Biochemist: The target is a bacterial YCII-related domain-containing protein, with this sequence: MTTYILTYLGGNQPSDPEEAQKHFEEYRTWLTSLGDAIISPANPLKDTTVISPDGTVTPGSTSEMSGFTIIEANSQQAVIEMAKSCPFLKIGGTLEVSELMQMNTKTKEH

The starting design is a 77-residue minibinder: SRVEELKEEIIEELVEEFTKDGKYKKEFVRKVAKLALDQLIKEMEEEGIEDEEVKLRMLKEEYQLLYLYFYMMANNQ

Computed backbone of the complex, before any changes:
């Protein structure tokens, strides 16, 4: 079992609250369908700030990242298949899948 | 009830958070949040969930998901 981060980038706002609620319910159903693979379902980010190479500080985000989900699975391909059915794609969102590598060899230097 | 009190508190917190910079209308946030929380409470009843502490925990988890969901939509207007 390996830990992966699924990152939410972009996306568009439904204009109608009933459409938004329906899409939210689809999103919740998708999370539930992943069962025990979900380690941390909702990690929203707020007040994202950009620090540029010259040290300039500006509000916003260059990646449009809004949050992430932590998933445990047997392979990255399994997480990619989960991601393909995520309702966030239906609102024009983009997903990134990365392995969260366990770097415990430094703590075991002995 | 404690469940209804927490539901109203969650709605108020979401409205305050997501309307402060003008990206959302108050009525949009309120209606989406109310519809979602009412649906969750209906599902609790259909599944026979009676433990109040379990219900409150489910509402807090729904709050986290709604927060993420509104934030997903707000960053791309």
């Amino acid at each position: 079992m390996t830990t992966y981060i699924l990152t939410y980038l972009g996306g568009n706002q439904p204009s109608d609250p009933e459409e938004a609620q329906k899409h939210f319910e689809e999103y919740r159903t998708w999370l539930t369908s992943l069962g025990d693979a979900i380690i941390s379902p909702a990690n929203p980010l707020k007040d994202t700030t950009v620090i540029s190479p010259d040290g300039t500080v500006t509000p916003g985000s260059t990646s449009e990242m809004s949050g992430f989900t932590i998933i445990e699975a047997n392979s990255q391909q399994a997480v990619i298949e989960m991601a393909k059915s995520c309702p966030f794609l239906k609102i024009g969102g983009t997903l990134e899948v990365s392995e969260l590598m366990q770097m415990n060899t430094k703590t075991k230097e002995h | 009830s404690r469940v209804e009190e927490l539901k109203e508190e969650i709605i108020e917190e979401l409205v305050e958070e997501f309307t402060k910079d003008g990206k959302y209308k108050k009525e949009f946030v309120r209606k989406v949040a109310k519809l979602a929380l009412d649906q969750l409470i209906k599902e609790m009843e259909e599944e026979g969930i009676e433990d109040e502490e379990v219900k409150l925990r489910m509402l807090k988890e729904e709050y986290q998901l709604l927060y993420l969901y509104f934030y997903m939509m707000a960053n791309n207007q």

Where on the target does it sit?

Structural biologist: The site includes a target helix running through Pro17, Phe24 and Arg28, the preceding loop around Gln13, another loop around Pro44, and nearby Tyr8 and Phe88. The binder faces it mainly with helices 2 and 3. All structures and binding effects here are model predictions, so experiments might show something different.

Biochemist: What does E17Q do in binder helix 1?

Structural biologist: It is predicted to bind about as well as the start. Binder Glu17 only grazes target Lys46, and neutral glutamine finds no lasting partner, so there seems little to lose.

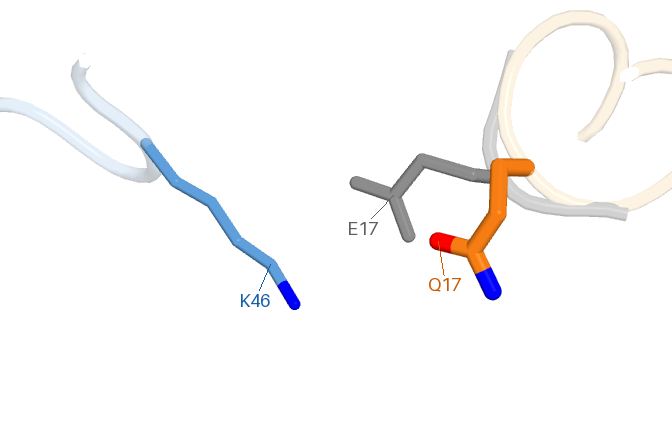
E17Q beside target Lys46, with the old side chain gray, the new one orange and target residues blue. These views use one predicted model apiece and draw its polar contacts as dashes; the description keeps to bonds found in a majority of the models.

Biochemist: And the charge reversal K31E, in helix 2?

Structural biologist: The variant comes out level in the prediction. Both side chains rest against target Pro17, but a salt bridge to target Glu18 becomes a pairing of like charges. That bridge apparently contributes little.

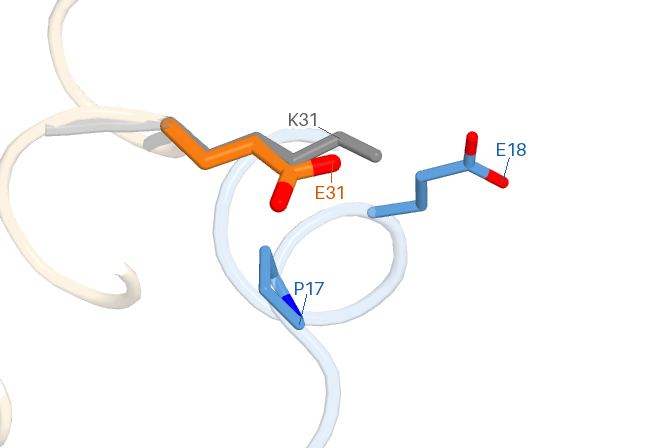
K31E with target Pro17 and Glu18.

Biochemist: What about E45K in helix 2 together with Y69F in helix 3?

Structural biologist: Predicted binding is essentially unchanged. Binder position 45 has no stable contact either way. Binder Phe69 gives up tyrosine's hydrogen bonds to target His23 and the Ala20 backbone, yet lies against both residues and target Phe24. The ring may matter more than its hydroxyl.

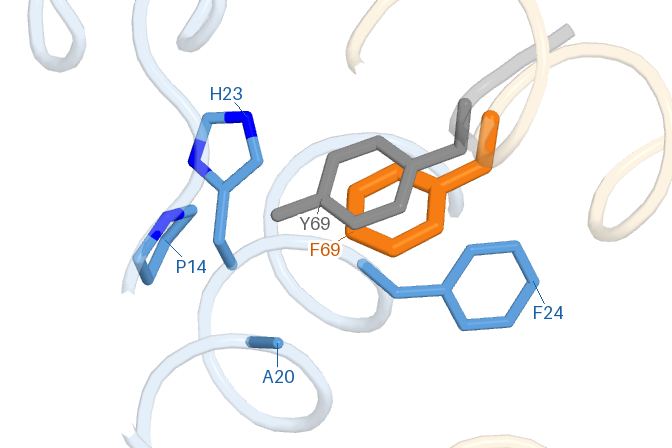
Y69F with target Ala20, His23 and Phe24.

Biochemist: How does E62Y fare in helix 3?

Structural biologist: It ties with the start in the prediction. Binder Glu62 lies against target Phe24 and Arg28, forming a salt bridge with the arginine but sitting near negatively charged target Glu25. Tyrosine keeps the packing and hydrogen-bonds to both charged residues, plausibly an even trade.

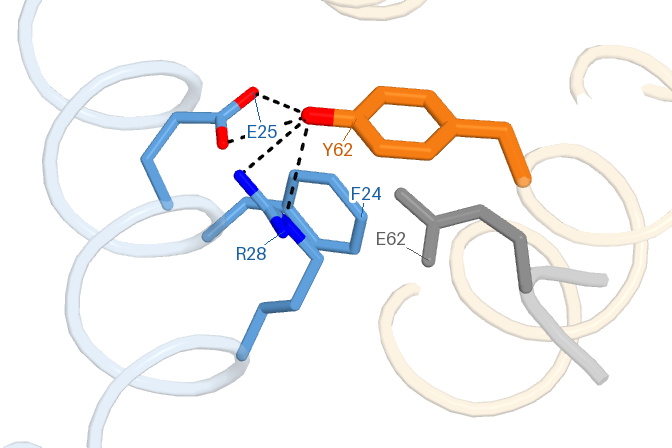
E62Y with target Phe24, Glu25 and Arg28.

Biochemist: What happens with F28Y, in helix 2?

Structural biologist: This variant is predicted to bind better and becomes the working design. Binder Phe28 touches target Pro17 and Ala20. Tyrosine keeps the Pro17 contact, lies along target Gln13, Pro14 and Ser15, and hydrogen-bonds to the Pro14 backbone. The added hydroxyl probably fastens the ring to that loop.

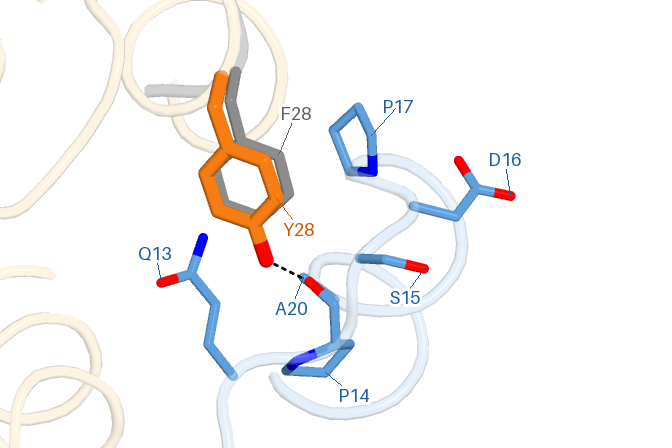
F28Y with target Gln13, Pro14, Ser15, Pro17 and Ala20.

Biochemist: And Y28Q at that same position?

Structural biologist: It comes out behind the working design in the prediction. Glutamine retains only the contact with target Pro17, losing the loop packing and the backbone hydrogen bond. A flexible polar side chain seems a poor substitute for a hydroxyl held on a rigid ring.

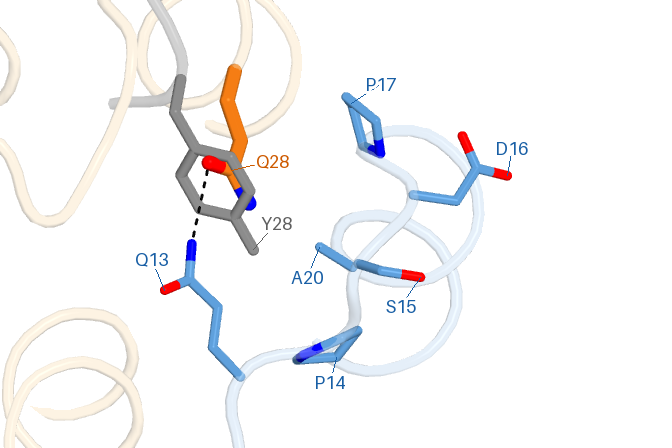
Y28Q with target Gln13, Pro14, Ser15 and Pro17.

Biochemist: What do L65V and Y69I do together in helix 3?

Structural biologist: The pair is predicted to bind far worse. Binder Leu65 touches target Phe24, Arg28 and Leu31, whereas valine meets target Tyr27, Leu31 and Ala42. Binder Ile69 touches target Phe24 and Tyr27 but loses target His23 and both hydrogen bonds. These beta-branched residues may fit the surface less well and favor the helix less, though the loss cannot be assigned to either alone.

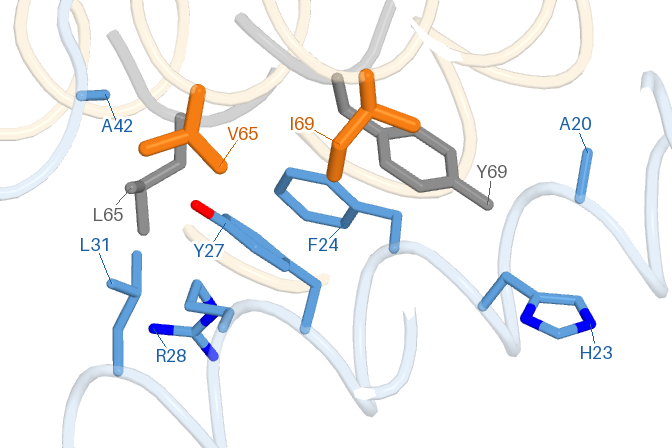
L65V and Y69I with target His23, Phe24, Tyr27, Arg28, Leu31 and Ala42.

Biochemist: Back in helix 2, how does Y28V compare?

Structural biologist: In the prediction it falls far behind. Valine scarcely reaches target Pro17 and makes none of tyrosine's contacts with the target's Gln13 to Ser15 stretch. It is probably too short to span the gap.

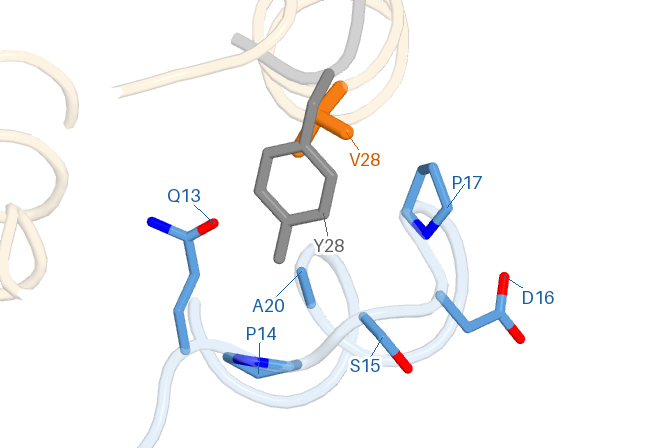
Y28V with target Gln13, Pro14, Ser15 and Pro17.

Biochemist: What about L66K in helix 3?

Structural biologist: It is predicted to bind much worse. Binder Leu66 sits against target Phe24. Lysine still touches that ring and adds a hydrogen bond to target Gln21, but placing a charge in this hydrophobic patch likely costs more than the bond returns.

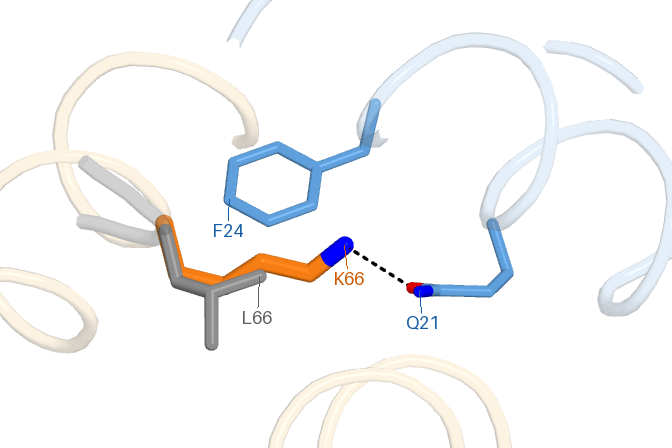
L66K with target Gln21 and Phe24.

Biochemist: And Y28L in helix 2?

Structural biologist: Leucine comes out behind tyrosine in the prediction. It touches only target Pro17, and new hydrogen bonds from binder Tyr71 to the target backbone at Leu45 and Asp47 do not compensate. Hydrophobic bulk alone seems insufficient, so binder Tyr28 stays.

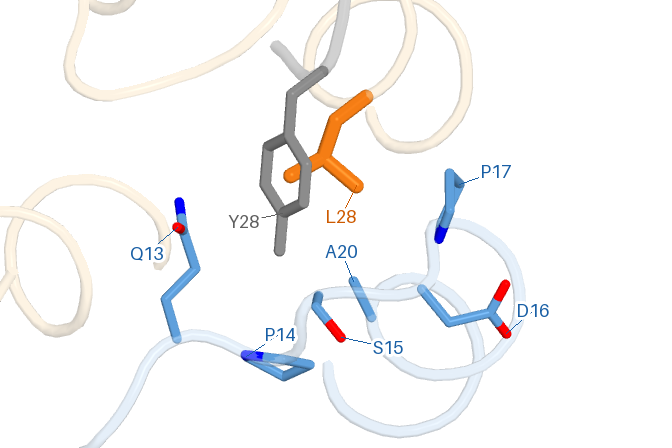
Y28L with target Gln13, Pro14, Ser15 and Pro17.

Biochemist: What does M72K do in helix 3?

Structural biologist: Predicted binding is far worse. Binder Met72 nestles among target Tyr8, Tyr27 and Phe88. Lysine leaves all three for target Gln13, and contacts shift elsewhere too. That aromatic cluster presumably suits a flexible nonpolar chain much better than a charged one.

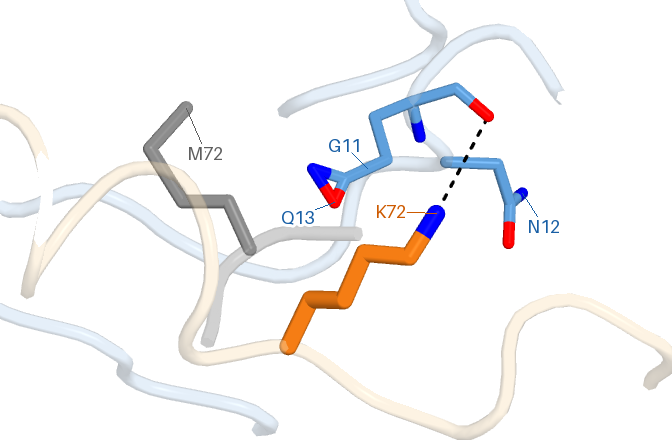
M72K, with the old binder laid onto the new pose, beside target Gly11, Asn12 and Gln13.

Biochemist: How about V32M in helix 2?

Structural biologist: It comes out even with the working design in the prediction. Methionine keeps valine's contacts with target Pro17 and Ala20 and reaches target Gln21 and Phe24. Meanwhile binder Tyr28 loses its packing against target Pro14, which may offset the gain.

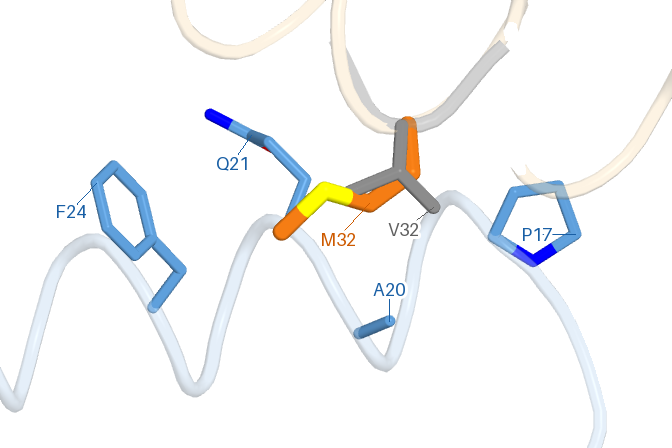
V32M with target Pro17, Ala20, Gln21 and Phe24.

Biochemist: And E62W in helix 3?

Structural biologist: This variant is predicted to bind about the same. Tryptophan still lies against target Phe24 and Arg28, while both the attraction to Arg28 and the repulsion from target Glu25 disappear. As with tyrosine, a large ring brings no evident benefit.

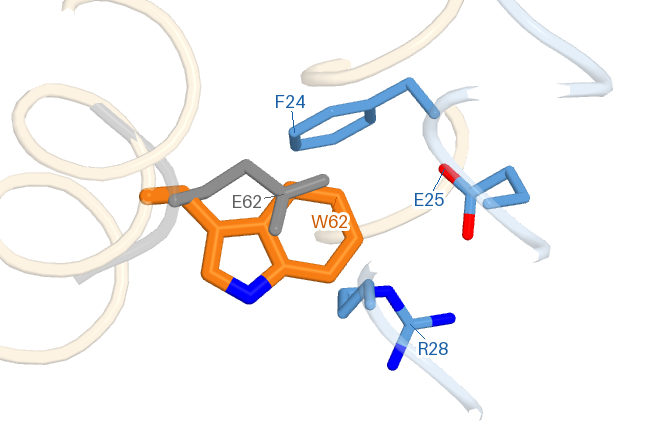
E62W with target Phe24, Glu25 and Arg28.

Biochemist: What comes of Q39N, in helix 2?

Structural biologist: The prediction hardly moves. Binder Gln39 leans on target Glu25, while the shorter asparagine only brushes target Gln21, Glu25 and Arg28. The original contact appears dispensable.

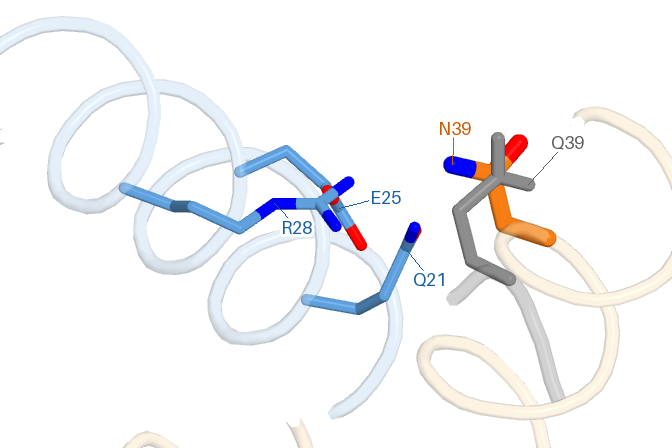
Q39N with target Gln21, Glu25 and Arg28.

Biochemist: And E43R, a turn further along?

Structural biologist: It too comes out level in the prediction. Binder Glu43 forms a salt bridge with target Arg28 while sitting near target Glu25. Arginine bridges to that glutamate instead and sits near the target arginine, so either charge meets one attraction and one repulsion.

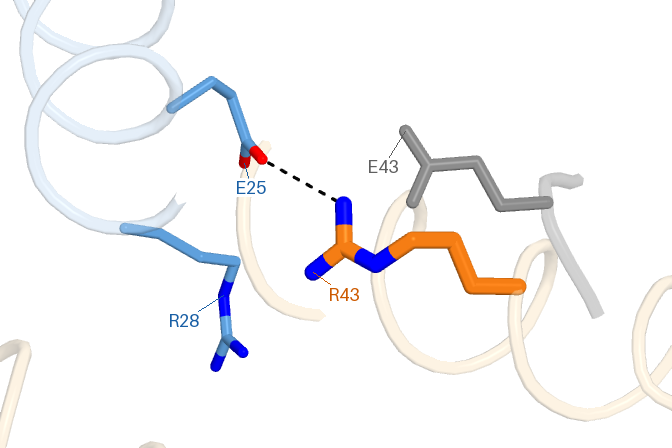
E43R with target Glu25 and Arg28.

Biochemist: What does Q77N do at the binder's C-terminus?

Structural biologist: Predicted binding stays much the same. In the working design, binder Gln77 has no persistent contact, whereas asparagine hydrogen-bonds to target Gln13. A bond from a presumably mobile chain end may be worth little.

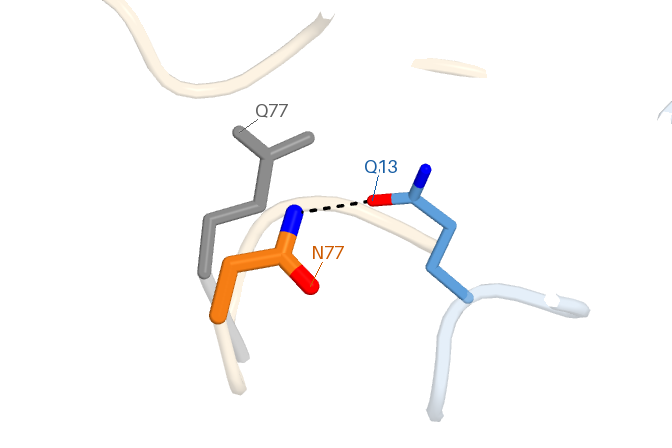
Q77N with target Gln13.

Biochemist: What about Y24F, in the loop after helix 1, combined with E62V in helix 3?

Structural biologist: The pair comes out far ahead in the prediction, and both mutations join F28Y in the working design. Binder Phe24 touches target Gln13, as the tyrosine does. Binder Val62 keeps the contact with target Phe24 while shedding the repulsion from target Glu25 and the contacts with target Arg28.

A compact nonpolar residue may suit that spot. Charge removal alone is an unlikely explanation, since tyrosine and tryptophan also achieve it. The loop mutation could matter as well, and no variant separates the two.

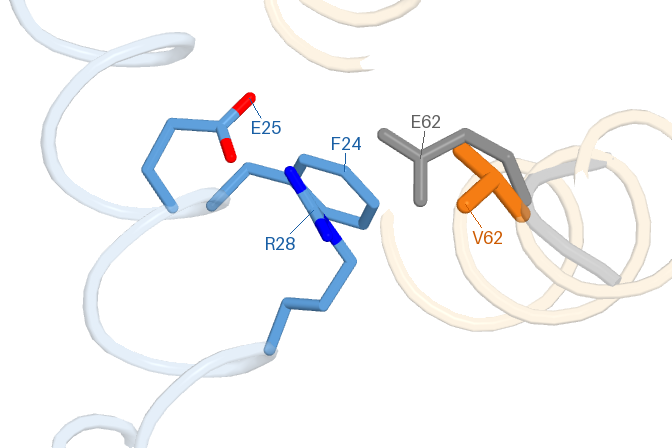
E62V with target Phe24, Glu25 and Arg28.

Biochemist: How do L40M in helix 2 and M73R in helix 3 fare together?

Structural biologist: The variant is predicted to bind worse than the working design. Binder Met40 settles against target Arg28, which leucine only skims. Binder Arg73, however, loses methionine's packing against target Gln13 and Pro14 and hardly reaches the loop. That loss could be responsible, though neither mutation appears alone.

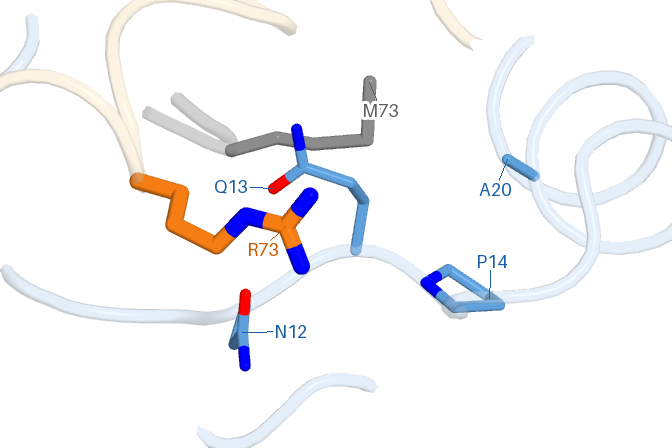
M73R with target Asn12, Gln13 and Pro14.

Biochemist: And Y71Q in helix 3?

Structural biologist: It is predicted to bind better and is carried forward. Binder Tyr71 rests against target Pro44 and Lys46, while glutamine instead hydrogen-bonds to the backbone of target Leu45. An amide may match the available backbone of this loop better than a bulky ring does.

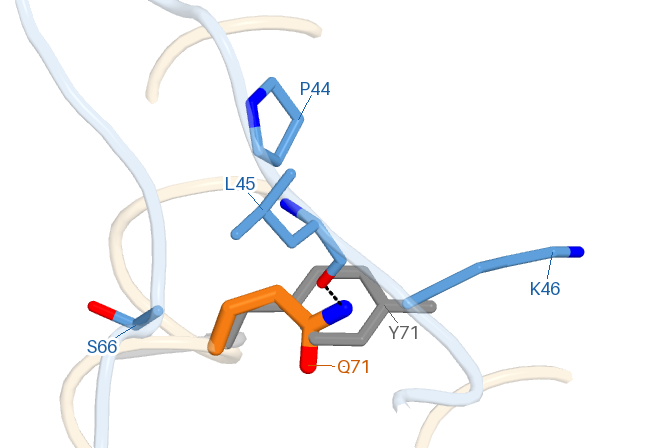
Y71Q with target Pro44, Leu45, Lys46 and Ser66.

Biochemist: Which design ranks highest overall?

Structural biologist: The one carrying Y24F, F28Y, E62V and Y71Q. It is predicted to bind far better than the start, with a confidently modelled interface. Its sequence is: SRVEELKEEIIEELVEEFTKDGKFKKEYVRKVAKLALDQLIKEMEEEGIEDEEVKLRMLKEVYQLLYLYFQMMANNQ

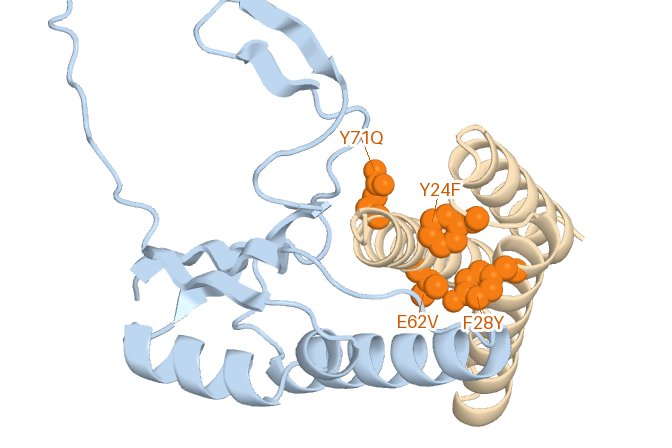
The whole final complex, with the target pale blue, the binder pale orange and side chains that differ from the start as orange spheres.

Biochemist: So what does this target want from a binder?

Structural biologist: The predictions favor a largely nonpolar center. Binder Val62, Leu65, Leu66 and Tyr69 gather around target Phe24, and binder Met72 sits among target Tyr8, Tyr27 and Phe88. Binder position 69 appears to accept tyrosine or phenylalanine.

Around that center, they favor side chains that hydrogen-bond to the backbone of the target's loops: binder Tyr28 to target Pro14, and binder Gln71 to target Leu45. Binder Phe24 and Val62 are favored as a pair, as is keeping binder Leu40 and Met73. Charge changes at binder positions 17, 31 and 43 make little predicted difference, and extra contacts alone are no guarantee of a gain.

What the predictions argue against in the binder is lysine at 66 or 72, beta-branched replacements at 65 and 69 together, and a shorter, nonaromatic side chain at 28.